Researcher: The target is a Fiersviridae coat protein, possibly a single domain of it: MPTMANITVKKNDGTTDQIWTAVQASGGDKSPAIWRNLSVGPAASFQPEMKMTSRPNGDGSVRRIEGSIDWKQYALGTDGINRKVNVGIVKFDVVVPQGMTSTDLNEFASQSSNLFGSALLKQCIKDGFAPQ

The starting design is an 82-residue minibinder: SDEEEEEEIEEEMASYADDLRVGLIAYQQSKGDKKEHKQYKKIILEKLAHMEAFAKVHAKNAFVRFLYRKNIRRVKRVFAEN

Modelled complex:
């Protein structure tokens, strides 16, 4: 089982670090691990957040990892109060067969993650379109 | 209404305080990592500046003044100890 930790990523510029802070470790199956990006937003209600849970299926043949990332856009009102105006959302659902060979499991985990972080998929997200 | 506006102001201030609390915990826990510790200190100072700006706008609200003063003291104490 992996140990809960901060995750450091690059900003859009590809060089500047931002920390997604580990604010809650998973308490076990169905109990979420939670990260927040404390560098974004004026207050906790507007910080980008990632949640992740894990659970087995009924017969234990697979484990399922379910998670989400939200990214809140806020605007300061004329009354001096920040209000959420948009939210970007990622949802992910990973099915991990428990009988998978180590070779296939390692490539499944690595290449799936690398694809989502690829330059092409990042551009698709920015544009809001599948590649054409 | 005036009553709903005051509640929103107080909720926003509480959100700044909660954000600062989480940041201070992360700062304290990063003591063993010089790069992270420096980054969290910068984050806390920026959050405190946001809280100060909000507190100036809403200085007539007693909850806002109280919570701002409490958090200034907390930040100073944590920085002195770490």
């Amino acid at each position: 089982m992996p140990t809960m930790a901060n995750i450091t990523v690059k900003k859009n510029d590809g060089t500047t670090d931002q920390i997604w802070t580990a604010v809650q470790a998973s308490g076990g199956d169905k109990s979420p691990a939670i990260w927040r990006n404390l560098s974004v937003g004026p207050a906790a209600s507007f910080q980008p957040e990632m949640k992740m849970t894990s659970r087995p299926n009924g017969d234990g043949s697979v484990r399922r990892i379910e998670g989400s990332i939200d990214w809140k856009q806020y605007a300061l009102g004329t009354d001096g109060i920040n209000r959420k105006v948009n939210v970007g959302i990622v949802k992910f659902d990973v099915v991990v067969p428990q009988g998978m060979t180590s070779t296939d499991l390692n490539e499944f985990a690595s290449q799936s993650s690398n694809l989502f972080g690829s330059a092409l998929l990042k551009q698709c997200i920015k544009d809001g379109f599948a590649p054409q | 209404s005036d009553e709903e506006e005051e509640e929103e102001i107080e909720e926003e201030m509480a959100s700044y305080a909660d954000d600062l609390r989480v940041g201070l915990i992360a700062y304290q826990q990063s003591k063993g990592d010089k790069k992270e510790h420096k980054q969290y200190k910068k984050i806390i100072l920026e959050k405190l500046a946001h809280m100060e700006a909000f507190a100036k706008v809403h200085a007539k609200n007693a909850f806002v003044r109280f919570l701002y003063r409490k958090n200034i003291r907390r930040v100073k104490r944590v920085f002195a100890e770490n």

Where do they meet?

Modeller: The binder's first helix runs along target Pro42 to Gln47 and Asp79 to Arg83. Its second reaches target Asn6, Asp17, Ile19, Thr21 and Leu38. All structures and binding outcomes here are computed, not measured.

Researcher: The first trial is Y16F. Binder Tyr16 rests on target Pro42 and Ala43 and hydrogen-bonds to Asn82. How does the variant rank?

Modeller: Level with the start in predicted binding, so Tyr16 stays. Phenylalanine keeps only the Pro42 contact, suggesting that the hydroxyl's bond is dispensable.

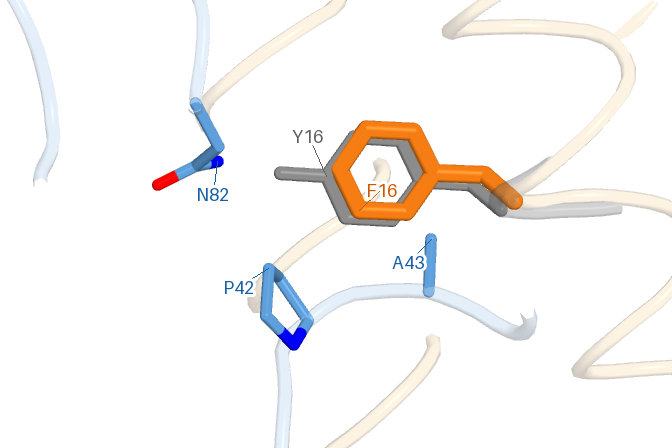
Y16F beside target Pro42, Ala43 and Asn82, with the old side chain gray, the new one orange and target residues blue. Dashes in these pictures mark polar contacts in a single prediction; the text follows the consensus of the predictions, so the two can differ.

Researcher: Binder Glu12 hydrogen-bonds to target Asn82, backbone included, and binder Gly23 grazes target Leu38. Gain, loss or no change from E12Q with G23A?

Modeller: A predicted gain, and both carry forward. Gln12 keeps those bonds and nestles against Asn82, while Ala23 still only grazes Leu38. A neutral amide may be easier to bury than a charge, and alanine may steady the helix, but their effects aren't separated.

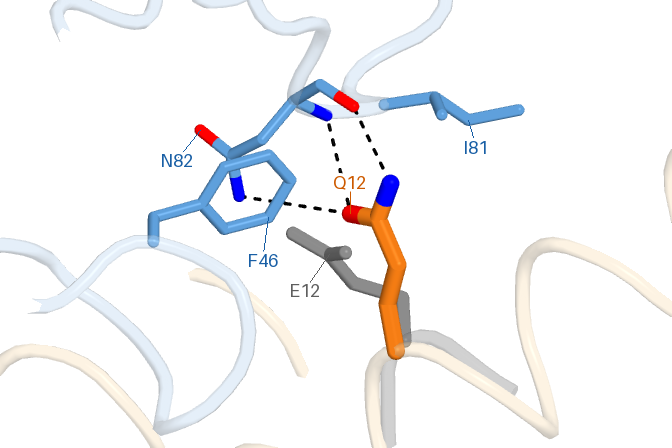
E12Q with target Phe46, Ile81 and Asn82.

Researcher: Binder Asp19 lies against target Ala43 and Ala44 and hydrogen-bonds to Gln47; binder Ile72 has no lasting target contact. How would D19S with I72A fare?

Modeller: Likely better, and the pair joins the running best. Ser19 keeps the same partners, Ala72 stays clear, and binder Glu36 now meets target Ile19. Shedding a charge beside the alanines may help, though I72A could contribute indirectly.

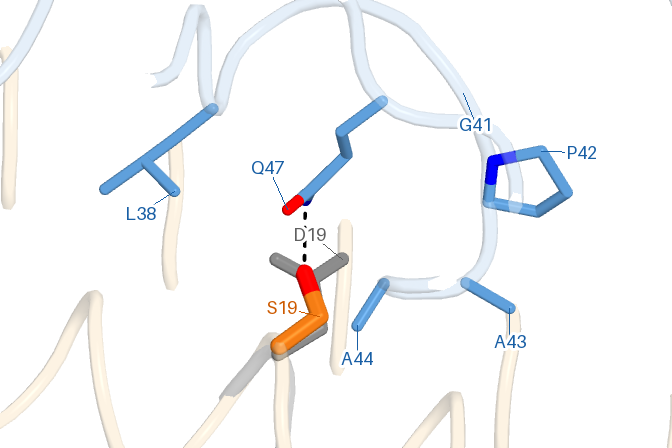
D19S with target Leu38, Gly41 to Ala44, and Gln47.

Researcher: Binder Glu36 and Tyr40 both touch target Ile19 and hydrogen-bond to Asn6; Tyr40 also contacts and bonds to target Thr21. Do E36S and Y40L together diminish binding?

Modeller: Yes, sharply, in the prediction. No reliable bound arrangement emerges, so new contacts can't be read. These shorter side chains may be unable to span the patch.

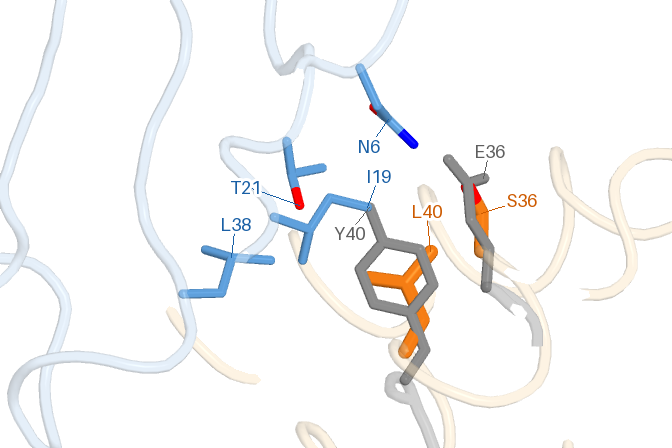
Y40L and E36S with target Asn6, Ile19, Thr21 and Leu38.

Researcher: Is E36L with Y40F, replacing those same residues, bad news?

Modeller: Yes, predicted binding suffers badly. Both still touch target Ile19, and Phe40 touches Thr21, but their hydrogen bonds are gone. Nonpolar contact alone seems insufficient here, though neither edit is isolated.

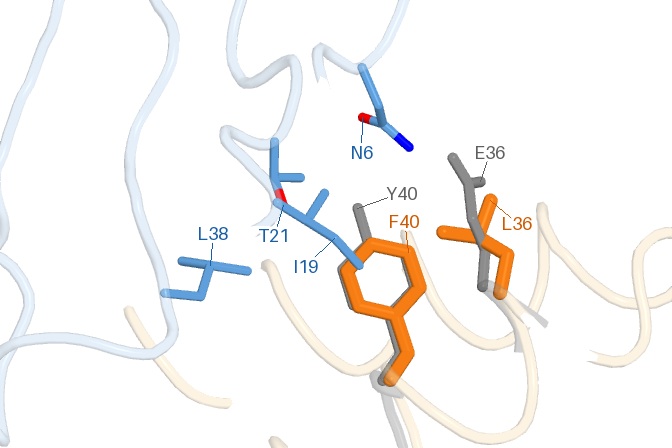
Y40F and E36L with target Asn6, Ile19, Thr21 and Leu38.

Researcher: Binder Glu5 sits near the like charge of target Asp79, and binder Tyr16 still spans target Pro42, Ala43 and Asn82. Where does E5M with Y16H rank?

Modeller: Level with the running best in the prediction, so neither is kept. Met5 meets target Ile81, and His16 covers Pro42 and Ala43, bonding to Pro42's backbone. Binder Glu8 loses its salt bridge to target Arg83, so gains and losses may cancel.

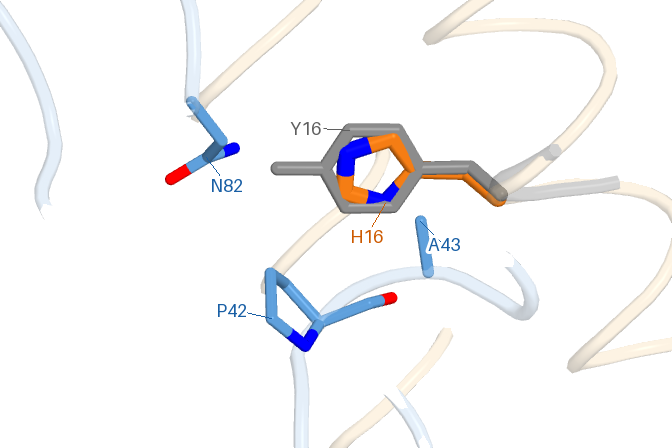
Y16H with target Pro42, Ala43 and Asn82.

Researcher: Binder Gln12 bonds to target Asn82, and binder Tyr40 to target Asn6 and Thr21. Gain, loss or no change from Q12N with Y40K?

Modeller: A large predicted loss, with no dependable placement of the binder. Asparagine may fall short of Asn82, and lysine lacks a ring to cover target Ile19. Either could be responsible.

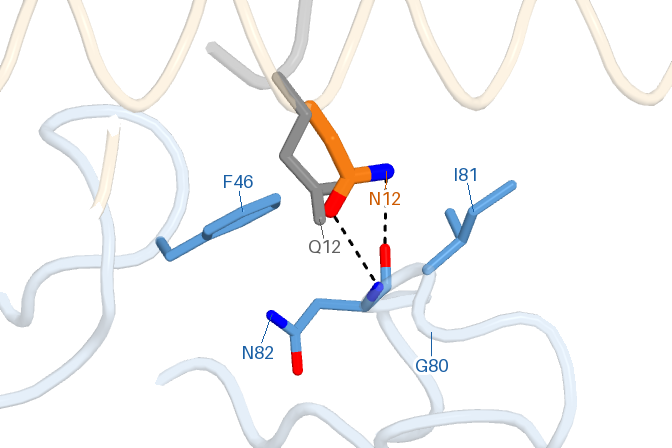
Q12N with target Phe46, Gly80, Ile81 and Asn82.

Researcher: Binder Ser15 hydrogen-bonds to target Ala44 and Ser45, largely through their backbone, and binder Asp18 leans on Ala44. How would S15V with D18S fare?

Modeller: Likely far worse, and the modelled complex is too uncertain to read. Valine has no hydroxyl and may crowd this close backbone approach, but D18S could share the blame.

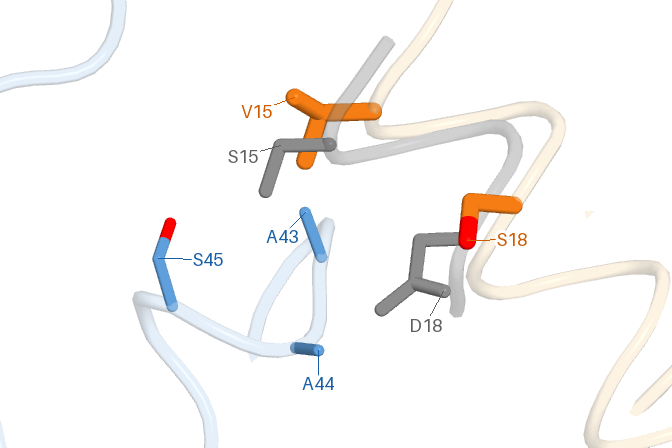
S15V and D18S with target Ala43, Ala44 and Ser45.

Researcher: Binder Lys47 lies along target Leu38 and bonds to its backbone; binder Glu5 remains near target Asp79. Is binding diminished by E5V with K47Y?

Modeller: Yes, greatly, as modelled. Val5 skims target Ile81, and Tyr47 bonds to Leu38's backbone and target Gln47. Meanwhile binder Ser19 loses Gln47, and binder Ser15 and Asp18 loosen at target Ala44. The ring may displace the first helix, though E5V isn't excluded.

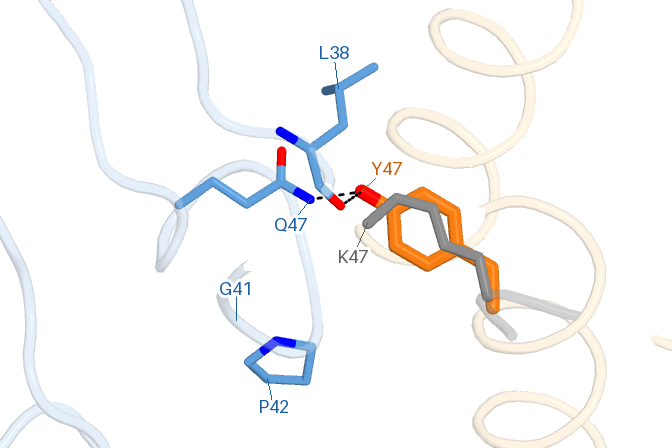
K47Y with target Leu38, Gly41, Pro42 and Gln47.

Researcher: Is Y16V bad news, given the tyrosine's contacts with target Pro42, Ala43 and Asn82?

Modeller: Yes, predicted binding falls steeply. Valine reaches only Ala43, and binder Ser15, Asp18 and Ser19 all lose contacts. A short, branched side chain probably can't support this stretch as a ring does.

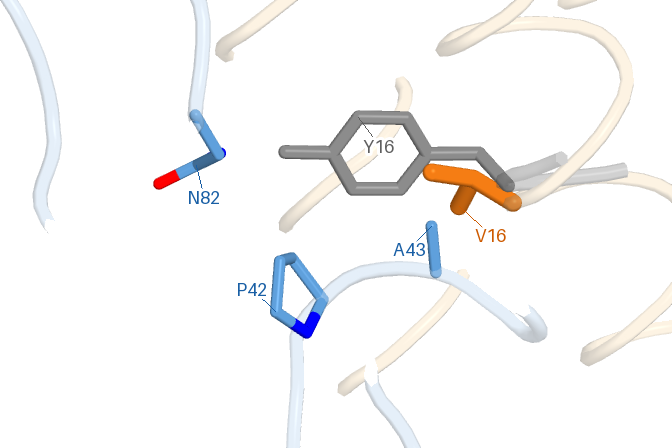
Y16V with target Pro42, Ala43 and Asn82.

Researcher: K47L replaces the lysine that touches and bonds to target Leu38. How does it rank?

Modeller: Far above the running best in predicted binding, and it carries forward. Leu47 only brushes target Leu38, Gly41, Pro42 and Gln47. Binder Gln12 gains target Phe46 and binder Asp18 forms a salt bridge with target Arg36, while binder Glu8 loses target Arg83 and binder Glu36 loses target Ile19. A compact, uncharged side chain may suit this largely nonpolar spot and let the first helix settle.

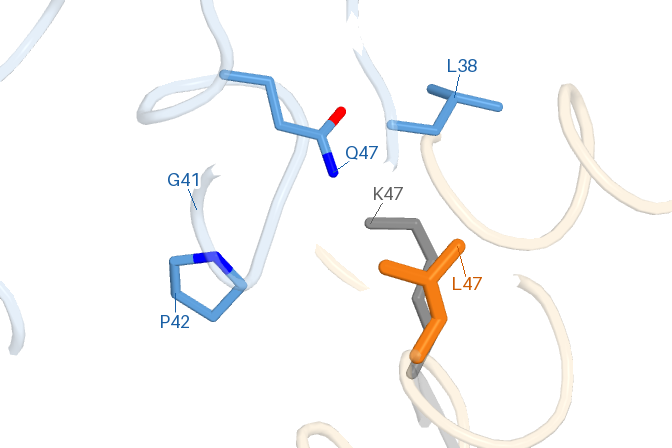
K47L with target Leu38, Gly41, Pro42 and Gln47.

Researcher: Binder His50 and Tyr16 both rest against target Pro42. Gain, loss or no change from Y16H with H50Y?

Modeller: A large predicted loss. Both new rings touch Pro42, but binder Gln12 loses target Phe46 and binder Ser15 loses its bonds to target Ala44. The bulkier Tyr50 may push the neighboring helix out of place.

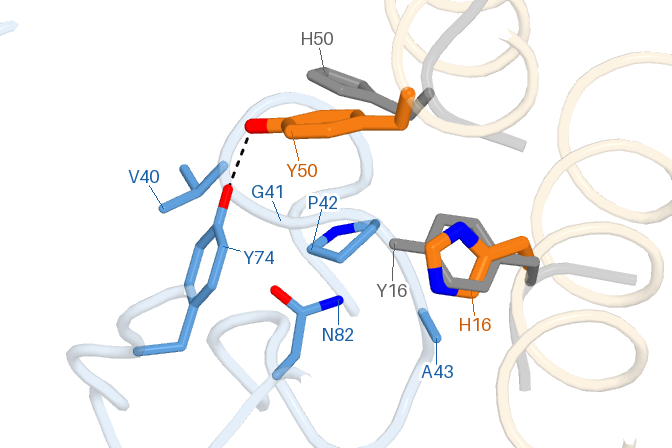
Y16H and H50Y with target Val40 to Ala43, Tyr74 and Asn82.

Researcher: How would Y16H alone fare, replacing the tyrosine at target Pro42, Ala43 and Asn82?

Modeller: Likely on par with the running best, which stands. His16 touches Ala43, and binder Glu8 loses target Ile81. Histidine's tolerance here points to H50Y, alone or in combination, as the previous trial's problem.

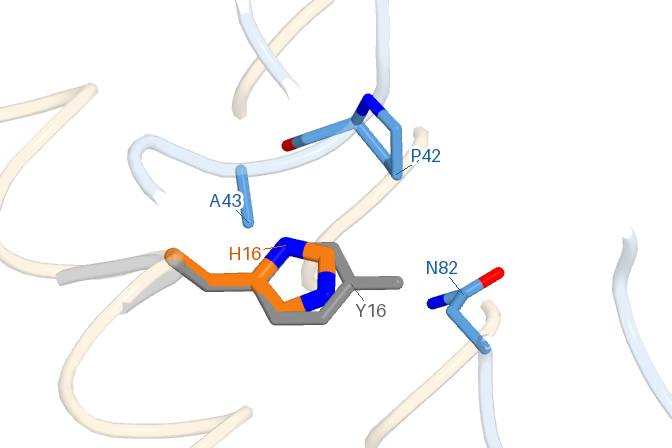
Y16H with target Pro42, Ala43 and Asn82.

Researcher: Binder Asp18 pairs with target Arg36 and touches Ala44; binder Ser19 contacts target Ala43, Ala44 and Gln47. Do D18E and S19T together diminish binding?

Modeller: Yes, heavily, by prediction. Glu18 finds no stable partner. Thr19 touches Ala43 and bonds to Ala44's backbone but loses Gln47. Each edit adds just one carbon, so the fit seems tight, though either could cause the loss.

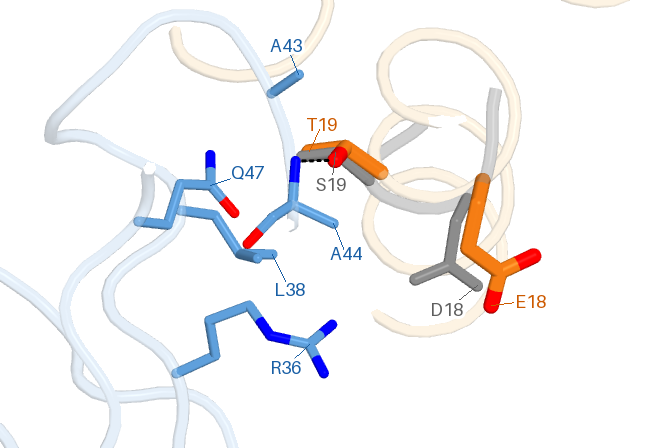
S19T and D18E with target Arg36, Leu38, Ala43, Ala44 and Gln47.

Researcher: Is Y16L bad news at the tyrosine's site by target Pro42, Ala43 and Asn82?

Modeller: Yes, expected binding drops a long way. Leucine keeps Pro42 and Ala43, yet binder Ser15 loses bonds to target Ala44 and Ser45. Since phenylalanine and histidine are tolerated, a flat ring seems to matter more than hydrophobicity.

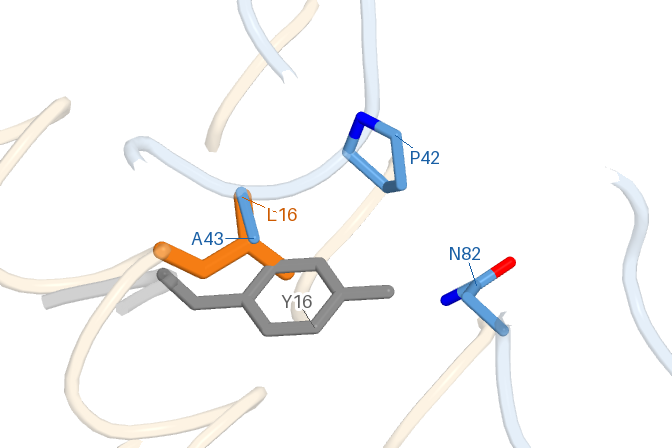
Y16L with target Pro42, Ala43 and Asn82.

Researcher: Binder Phe54 makes only glancing contact with target Gly80 and Asn82. Where does F54I rank?

Modeller: Far below the running best in the prediction, with no trustworthy docking. Such light contacts don't explain that; the ring may brace the binder's own helices.

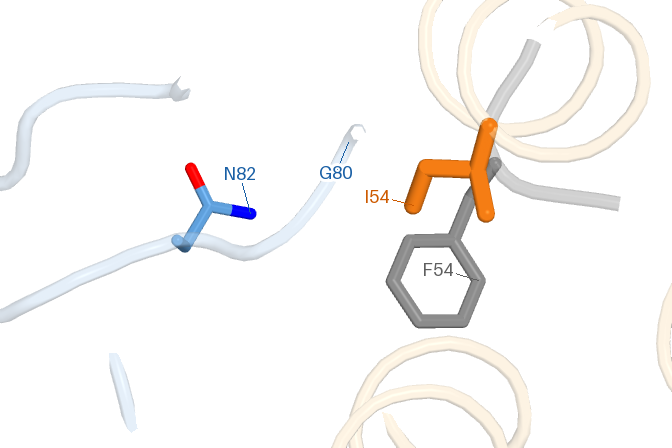
F54I with target Gly80 and Asn82.

Researcher: Gain, loss or no change from H50L with F54H, replacing binder His50 at target Pro42 and binder Phe54 near target Gly80 and Asn82?

Modeller: A large predicted loss, again without a credible bound structure. Leucine may fit Pro42 poorly, or histidine may be too small and polar to replace Phe54. The trial can't distinguish these.

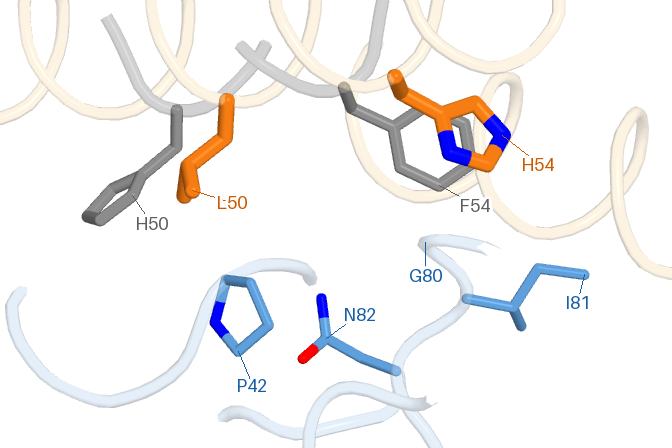
H50L and F54H with target Pro42, Gly80, Ile81 and Asn82.

Researcher: Binder Gln12 touches target Phe46 and hydrogen-bonds to Asn82. How would Q12F fare?

Modeller: Likely far worse. Phe12 contacts target Ala43, Phe46 and Asn82 but loses the hydrogen bonds, and binder Glu5 and Glu8 leave target Ile81. The added nonpolar surface apparently can't compensate for leaving Asn82 without its polar partner.

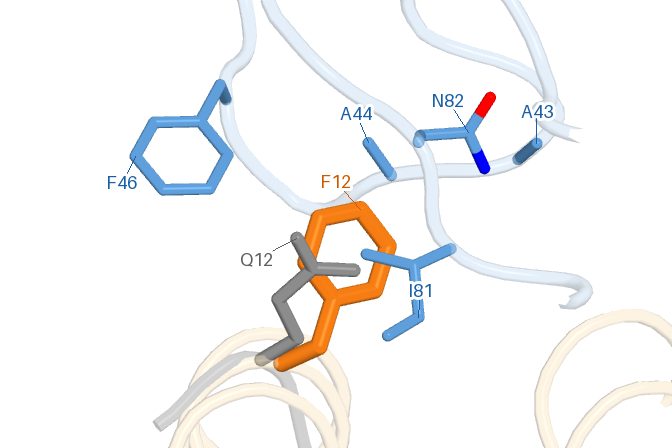
Q12F with target Ala43, Ala44, Phe46, Ile81 and Asn82.

Researcher: Does F54M, replacing the ring that skirts target Gly80 and Asn82, diminish binding?

Modeller: Yes, substantially, as computed. Met54 just reaches Gly80. Binder His58 gains a bond to target Asp79's backbone, but binder Ser15 loses bonds to target Ala44 and Ser45. Phenylalanine's rigid bulk may position the helices in a way none of its replacements can.

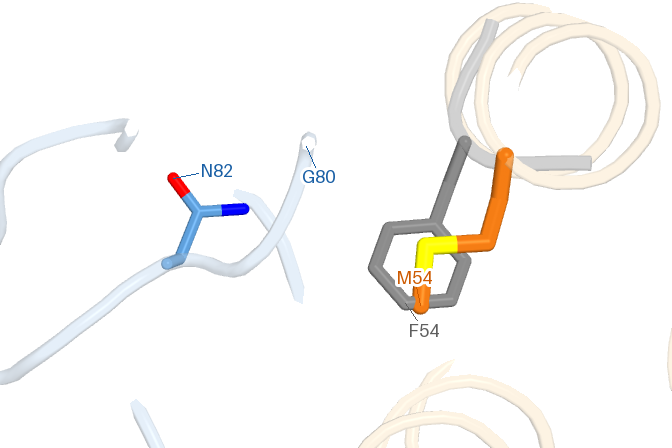
F54M with target Gly80 and Asn82.

Researcher: Which design is best overall?

Modeller: The one carrying E12Q, D19S, G23A, K47L and I72A. It is predicted to bind far better than the start, with a confidently modelled interface: SDEEEEEEIEEQMASYADSLRVALIAYQQSKGDKKEHKQYKKIILELLAHMEAFAKVHAKNAFVRFLYRKNARRVKRVFAEN

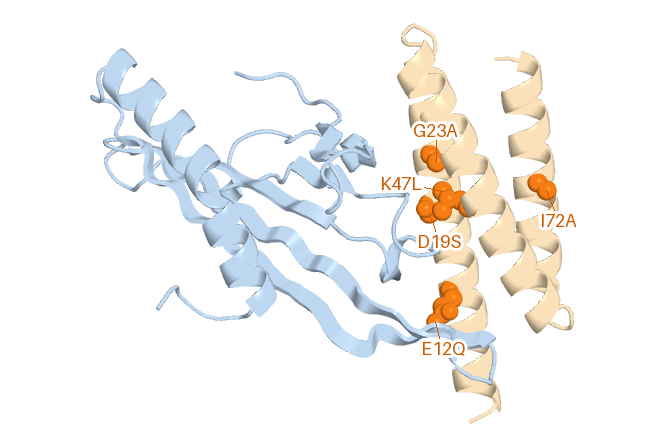
The final complex, with the target pale blue, the binder pale orange and side chains that differ from the start as orange spheres.

Researcher: What does this target want from a binder?

Modeller: The predictions favor a close, polar fit along the binder's first helix: glutamine at 12 for target Asn82, serines at 15 and 19 for target Ala43 to Gln47, and aspartate at 18 for target Arg36. They favor an aromatic ring at binder position 16, over target Pro42 and Ala43.

On the second helix, they favor Glu36 and Tyr40 bonding to target Asn6, with the tyrosine also covering target Ile19 and Thr21. Binder Leu47, His50 and Phe54 complete the preferred set, with leucine the clearest single improvement. The evidence for 15, 18, 19, 36, 40 and 50 comes from paired edits, so it is less specific.

They argue against valine or leucine at 16, phenylalanine at 12, replacing Phe54, enlarging 18 and 19 together or enlarging 50, and stripping the hydrogen-bonding groups from 36 and 40 together.